A phenylalanine at the end of an exposed strand is the landmark of this site. The target is an Lrp family DNA-binding transcriptional regulator from Rhodobacterales, possibly a single domain of it, and the binder is an 86-residue minibinder. Nothing here is measured: every structure and outcome is a computed prediction.

Target: MATCVFIQIRCKPGTTYSVADQIALREIHSELYSTSGDFDLLMKLYIPKGEDVGVYINDHLLDIEGIERSLTTMTFKVF

Starting binder: SDGKTYMMTAEQDLNGDNRTTKITINDGLDPDNPLLTVVIDFKTKTVVVIIDSSVKDDVLAVMLEAVENYVRGFDLADFELIIEVN

The two are predicted to dock like this:
């Protein structure tokens, strides 16, 4: 089952459009929004079944120049 | 098992030379009271695990599995592991 995650991204001053362009070029997001407050971008993405979540994010997102912080949110239920 | 929904967040800090990943798990209805915190610091090569003493063993096992699924593939073999129960 593919994992849906939401990632909030804080960018270095003046780099937000560049970071957003790189995300779009890589085609890694399902949805991408510009936001205000402590973060600059909000991204929804699906991580393919069988992928390691942290490594996938590191490999596909976090090497983009300009990113200072990311915050990934997900939920799970204990049965 | 308790049938509850838990929230896991993973924060990567890349500011300057920082390279940390902080993972927290809380009850989805109580976000200010983390039940499990894992801090991975790639500069100091440490993993700090902080466990709230109220967490039952069967719930803790599921929480640790969720963290493992996130960090699987990270090269942590030579990291110092520090575990604290609060």
């Amino acid at each position: 089952m593919a994992t849906c995650v939401f990632i909030q991204i804080r960018c270095k001053p003046g780099t937000t459009y560049s970071v957003a362009d790189q995300i779009a070029l890589r085609e890694i997001h399902s949805e991408l929004y510009s936001t205000s407050g402590d973060f600059d971008l909000l991204m929804k993405l699906y991580i393919p079944k069988g992928e390691d979540v942290g490594v996938y994010i590191n490999d596909h997102l976090l090497d983009i120049e300009g990113i200072e912080r990311s915050l990934t949110t997900m939920t799970f239920k204990v049965f | 098992s308790d049938g509850k929904t838990y929230m896991m967040t993973a924060e990567q800090d890349l500011n300057g030379d920082n390279r940390t990943t902080k993972i927290t798990i809380n009850d989805g209805l109580d976000p200010d009271n983390p039940l499990l915190t894992v801090v991975i610091d790639f500069k100091t090569k440490t993993v700090v695990v902080i466990i709230d003493s109220s967490v039952k063993d069967d719930v803790l096992a599921v929480m640790l599995e969720a963290v493992e699924n996130y960090v699987r593939g990270f090269d942590l073999a030579d990291f110092e592991l520090i575990i604290e129960v609060n």

The binder's first strand pairs with the target strand ending at that phenylalanine, F76, and its helix lies alongside. Each trial edits the parent, the best binder so far. Edited positions always belong to the binder.

## Trial 1

Problem: Binder D13 grazes target E68 and R69, while L14 rests on target L62 and E68. Do D to E at position 13 and L to N at position 14 strengthen or weaken the complex?

Solution: They are predicted to weaken it. E13 remains peripheral, N14 hardly reaches the target, and binder positions 14 and 15 lose their backbone bonds to target E68. Polar asparagine may be a poor partner for leucine.

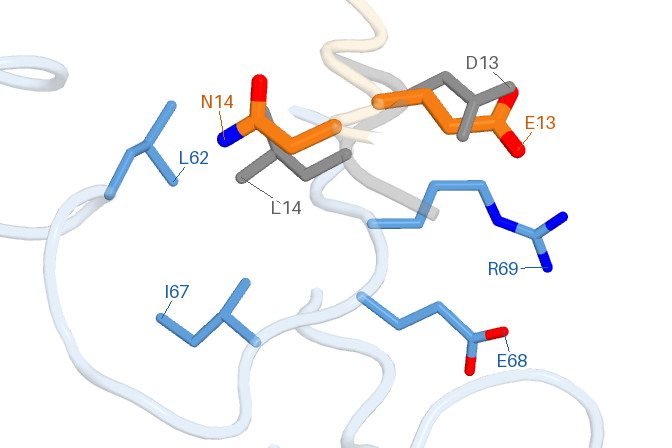
L to N at position 14 and D to E at position 13 near target L62, E68 and R69, with old side chains gray, new ones orange and the target blue. Here and below, any dashes link polar atoms that lie close in one sampled model; some don't hold up in repeat predictions, and the text doesn't count them.

## Trial 2

Problem: Binder K4 bonds to target V78 through its backbone, and L14 meets target L62 and E68. Are K to H at position 4 and L to V at position 14 an upgrade?

Solution: No, a predicted downgrade. Both keep their contacts and V14 adds target I67, but binder N15 loses its backbone bond to target E68. Shortening residue 14 may shift this loop.

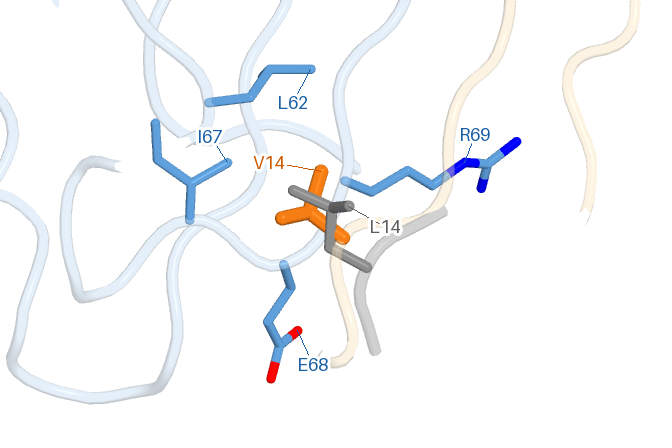
L to V at position 14, near target L62, I67 and E68.

## Trial 3

Problem: Binder A10 pairs with the backbone of target T72, and N69 brushes target D52 and V53. Are A to P at position 10 and N to R at position 69 deleterious?

Solution: Yes, severely, in the model. P10 keeps a backbone bond and touches target T72 and M74, but neighboring strand contacts rearrange, and R69 only skims target V53. Proline, lacking an amide hydrogen, may distort the strand.

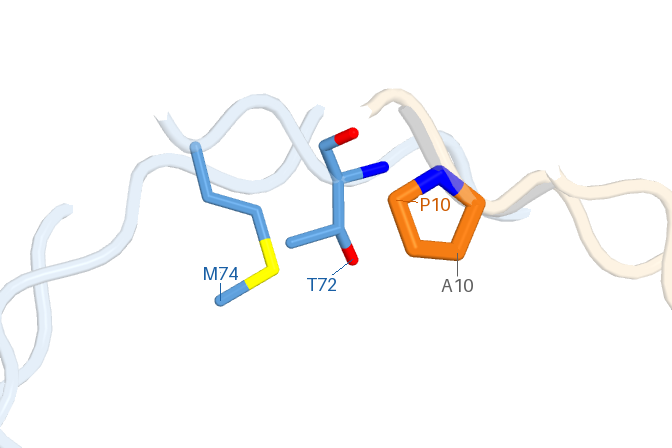
A to P at position 10, near target T72 and M74.

## Trial 4

Problem: Binder Y6 lies against target F76 and V78. Does Y to W at position 6 make the binder stickier?

Solution: No, it is expected to be less sticky. W6 keeps those contacts, but binder S1 and G3 release target F79 and V78. The larger ring may displace the binder's N-terminus.

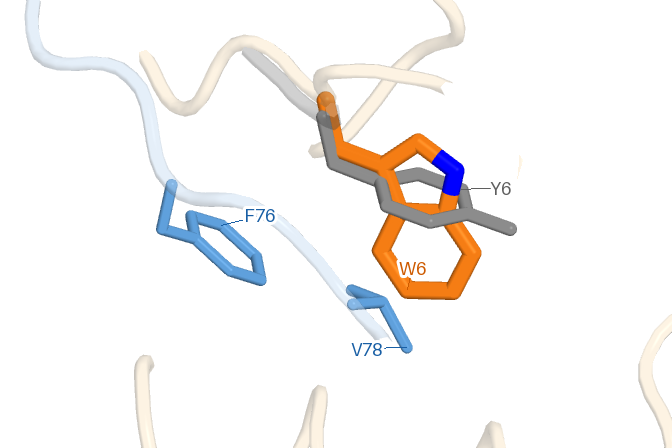
Y to W at position 6, near target F76 and V78.

## Trial 5

Problem: Binder S1 touches target V78 and F79, hydrogen-bonding to the latter's backbone. Does S to D at position 1 strengthen or weaken the complex?

Solution: The prediction is a weaker complex. D1 loses the bond and only grazes target F79, perhaps because a carboxylate suits this hydrophobic tail poorly.

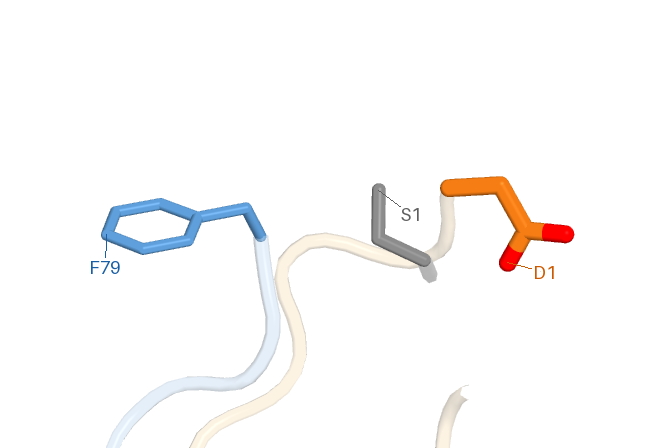
S to D at position 1 near target F79, with the old binder laid onto the new pose.

## Trial 6

Problem: Binder K4 has its backbone bond to target V78, and N69 skims target D52 and V53. Do K to Y at position 4 and N to D at position 69 upgrade the parent?

Solution: No, they are a computed downgrade. D69 gains a backbone bond to target V53, but Y4 disengages and binder S1 and G3 lose hydrogen bonds. A loosened N-terminus or repulsion from target D52 could be responsible.

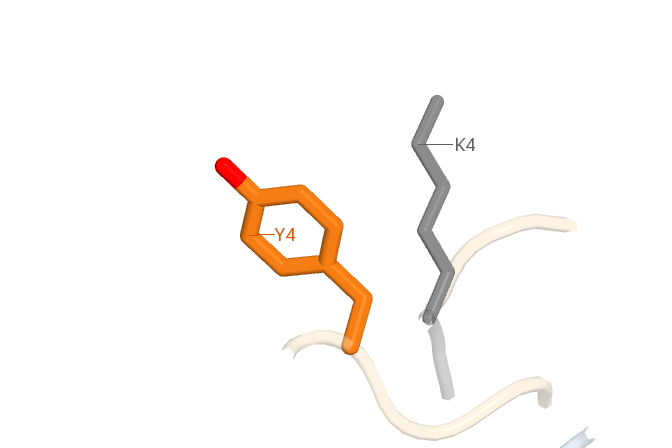
K to Y at position 4, with no target residue close enough to draw.

## Trial 7

Problem: Binder Y6 contacts target F76 and V78. Is Y to F at position 6 deleterious?

Solution: Yes, it is predicted to be. F6 keeps the same partners, while binder M7 slips off target T75. The contacts do not explain why removing the hydroxyl matters.

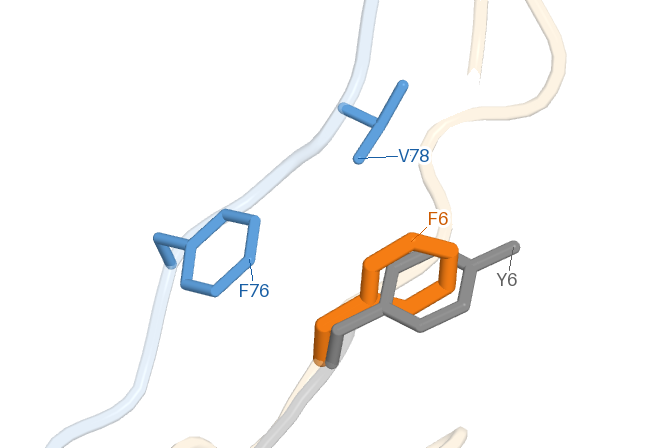
Y to F at position 6, near target F76 and V78.

## Trial 8

Problem: Binder M8 lies against target M74, and E11 forms a salt bridge with target R69. Do M to W at position 8 and E to K at position 11 make the binder stickier?

Solution: No, far less sticky by prediction, and the binder cannot be placed reliably. Tryptophan may crowd the interface, and lysine may repel the arginine.

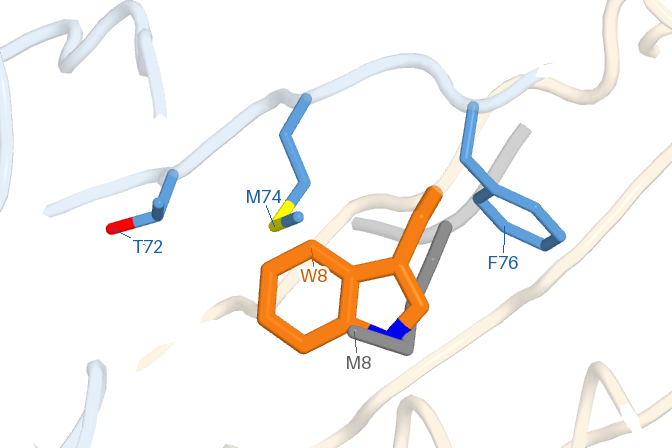
M to W at position 8, near target T72, M74 and F76.

## Trial 9

Problem: Binder T9 touches target T73, and A10 pairs with target T72. Do T to D at position 9 and A to R at position 10 strengthen or weaken the complex?

Solution: They greatly weaken the modelled complex. D9 hydrogen-bonds to target T73 and R10 to target N58, but binder M7, E11 and Q12 lose packing. The new bonds probably cannot repay a poorer strand fit.

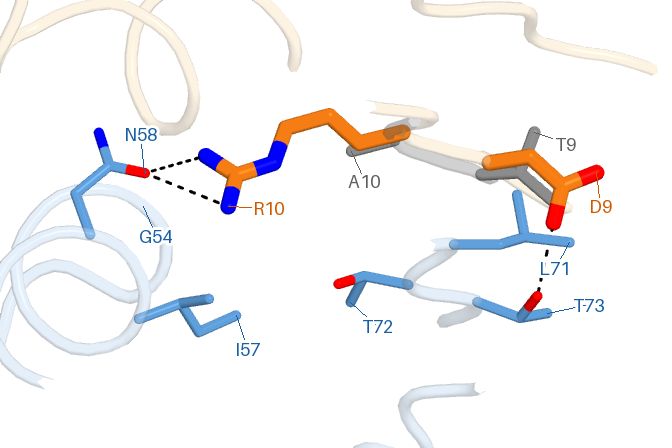
T to D at position 9 and A to R at position 10, near target N58, T72 and T73.

## Trial 10

Problem: Binder T5 brushes target T75 to K77, and Y70 covers target V53, G54 and M74. Are T to L at position 5 and Y to W at position 70 an upgrade?

Solution: No, the model calls them a downgrade. L5 meets target K77 and W70 adds target I57 and T72, while binder S1 loses its hydrogen bond. The extra contact leaves the decline largely unexplained.

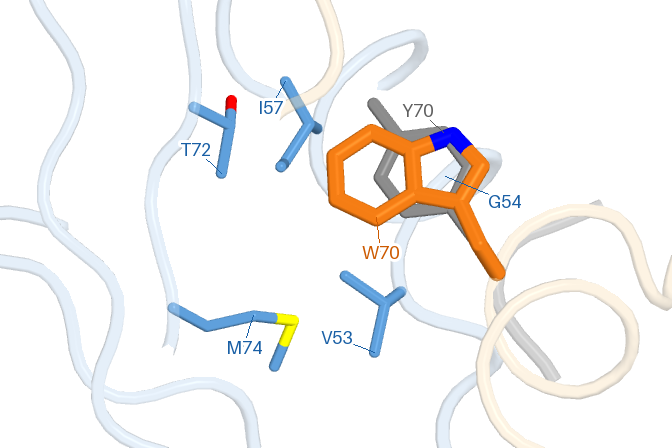
Y to W at position 70, near target V53, G54, I57, T72 and M74.

## Trial 11

Problem: Binder A66 touches target F76, and G73 grazes target D52 and V55. Are A to Y at position 66 and G to A at position 73 deleterious?

Solution: No, they are predicted to be advantageous, and both enter the parent. Y66 spans target M74 and F76, displacing binder M8 and Y70 from that methionine, and A73 meets target V55. The ring may fill spare hydrophobic space, and alanine may steady the helix.

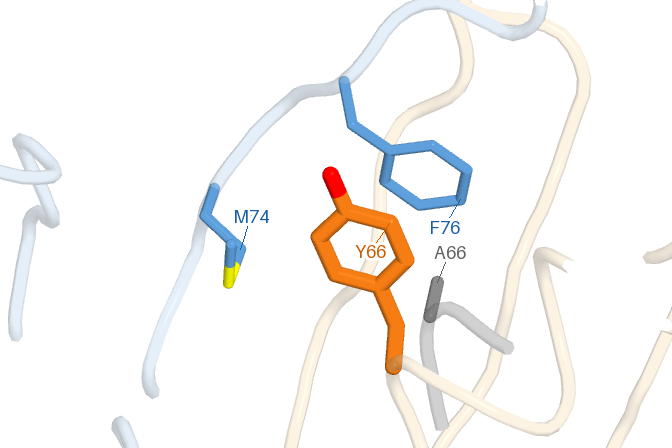
A to Y at position 66, near target M74 and F76.

## Trial 12

Problem: Binder Y6 still rests on target F76 and V78. Does Y to I at position 6 make the binder stickier?

Solution: No, it is expected to be much less sticky. The I6 side chain leaves target F76 for V78 and F79, and binder G3, I25 and V59 lose contacts. A short, branched side chain seems to fit this cluster badly.

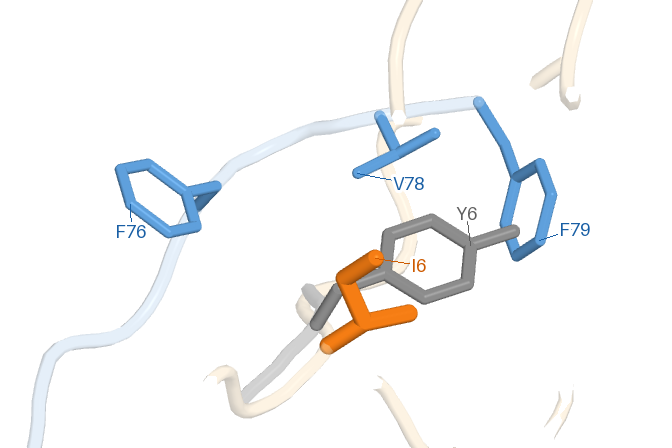
Y to I at position 6, near target F76, V78 and F79.

## Trial 13

Problem: Binder S1 touches target F79, and A10 pairs with target T72. Do S to L at position 1 and A to Q at position 10 strengthen or weaken the complex?

Solution: They weaken it sharply in the prediction, leaving no dependable docked arrangement. Position 10 may lack room, although it is never edited alone.

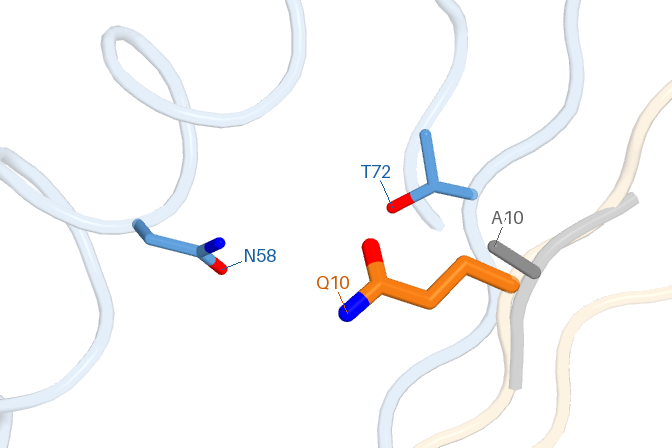
A to Q at position 10, near target N58 and T72.

## Trial 14

Problem: Binder Q12 touches target L62 and pairs with the backbone of target S70. Is Q to E at position 12 an upgrade?

Solution: Yes, a predicted upgrade, and it is carried forward. E12 keeps both contacts, and binder R19 gains a hydrogen bond to target N58. The new negative charge may help orient that arginine.

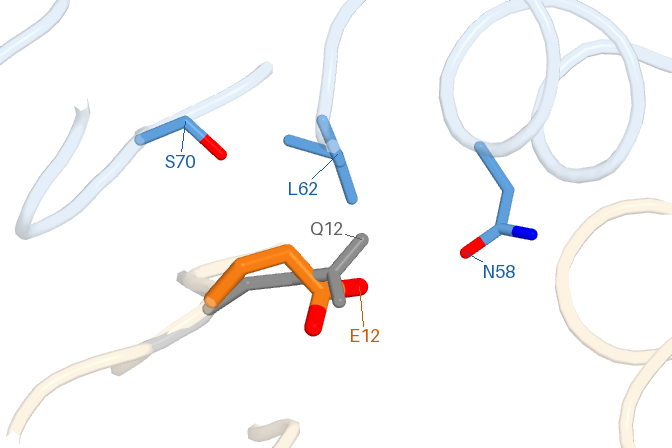
Q to E at position 12, near target N58, L62 and S70.

## Trial 15

Problem: Binder G3 skims target K77 and V78, and Y6 meets target F76 and V78. Are G to A at position 3 and Y to M at position 6 deleterious?

Solution: No, they are computed to be neutral, and the parent stays. M6 keeps tyrosine's partners, and A3 reaches target K77 and F79. Flexible methionine may adapt to the site, or A3 may offset a loss.

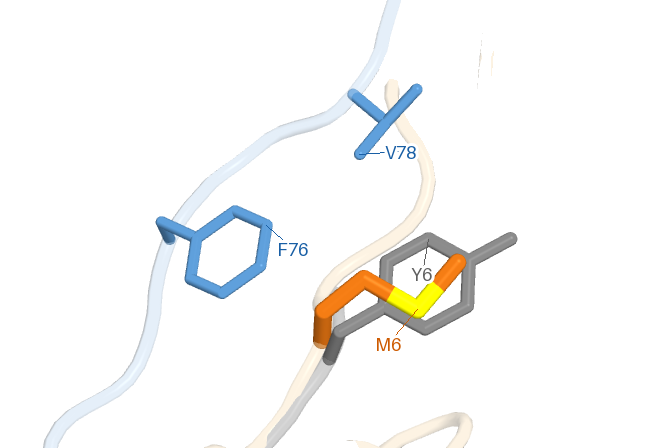
Y to M at position 6, near target F76 and V78.

## Trial 16

Problem: Binder N69 rests against target D52, and V71 has no lasting target contact. Do N to S at position 69 and V to L at position 71 make the binder stickier?

Solution: Yes, predictably stickier in the model, and both are kept. S69 hydrogen-bonds to target D52 and the backbones of V53 and G54, while binder A73 gains target G54 and N58. Small serine may let the helix settle closer, though L71, still away from the target, could help indirectly.

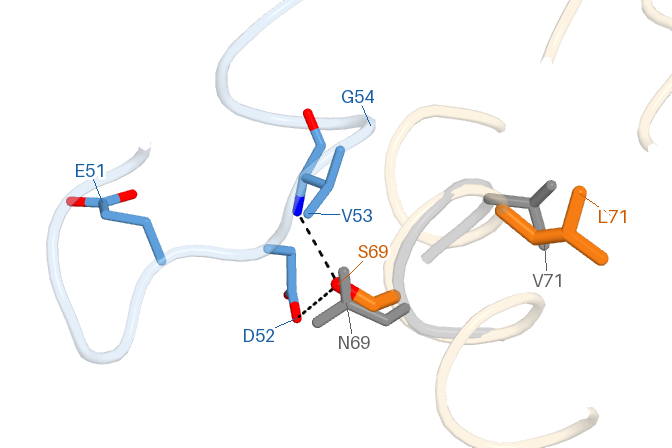
N to S at position 69 and V to L at position 71, near target D52, V53 and G54.

## Trial 17

Problem: Binder S69 bonds to target D52, V53 and G54, and F74 brushes target N58. Do S to M at position 69 and F to D at position 74 strengthen or weaken the complex?

Solution: They are predicted to weaken it greatly. M69 holds only target V53, D74 makes no lasting contact, and binder R72 loses its salt bridge to target D52. Dismantling this polar network is a plausible cause.

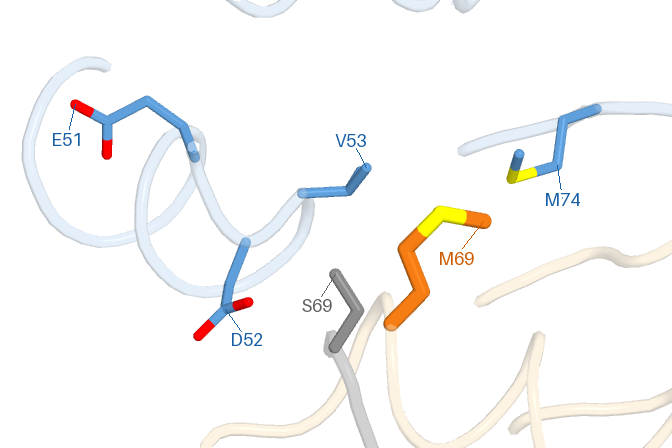
S to M at position 69, near target D52, V53 and M74.

## What the target wants

The best design comes from trial 16. It carries E12, Y66, S69, L71 and A73, and has a confidently modelled interface with far better predicted binding than the start.

Final binder: SDGKTYMMTAEEDLNGDNRTTKITINDGLDPDNPLLTVVIDFKTKTVVVIIDSSVKDDVLAVMLEYVESYLRAFDLADFELIIEVN

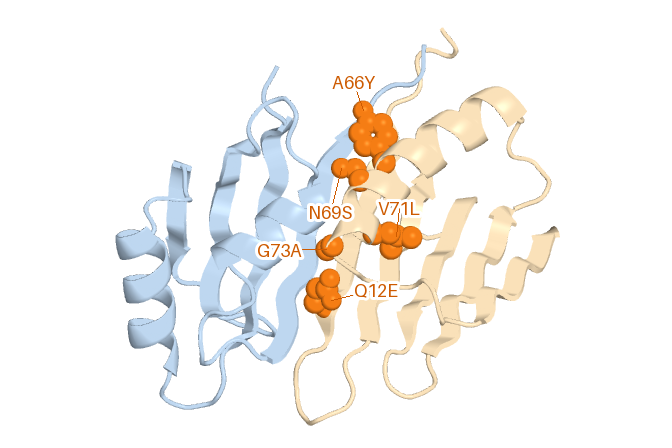
The final complex, with the target pale blue, the binder pale orange and changed side chains as orange spheres.

The predictions favor intact backbone pairing from binder positions 6 to 15 along target F76 to E68. In that stretch, keep tyrosine at 6 (methionine may serve), methionine at 8, small alanine at 10, glutamate at 11 and 12, and leucine at 14. On the helix, they favor Y66 over target M74 and F76, small polar S69 with R72 beside target D52, and A73 against target V55, though most of these preferences rest on paired edits or retained contacts.

They disfavor tryptophan, phenylalanine or isoleucine at binder position 6, aspartate at 1, and combinations that put proline or bulk at 10 or a long side chain at 69. Extra contacts alone do not ensure better predicted binding.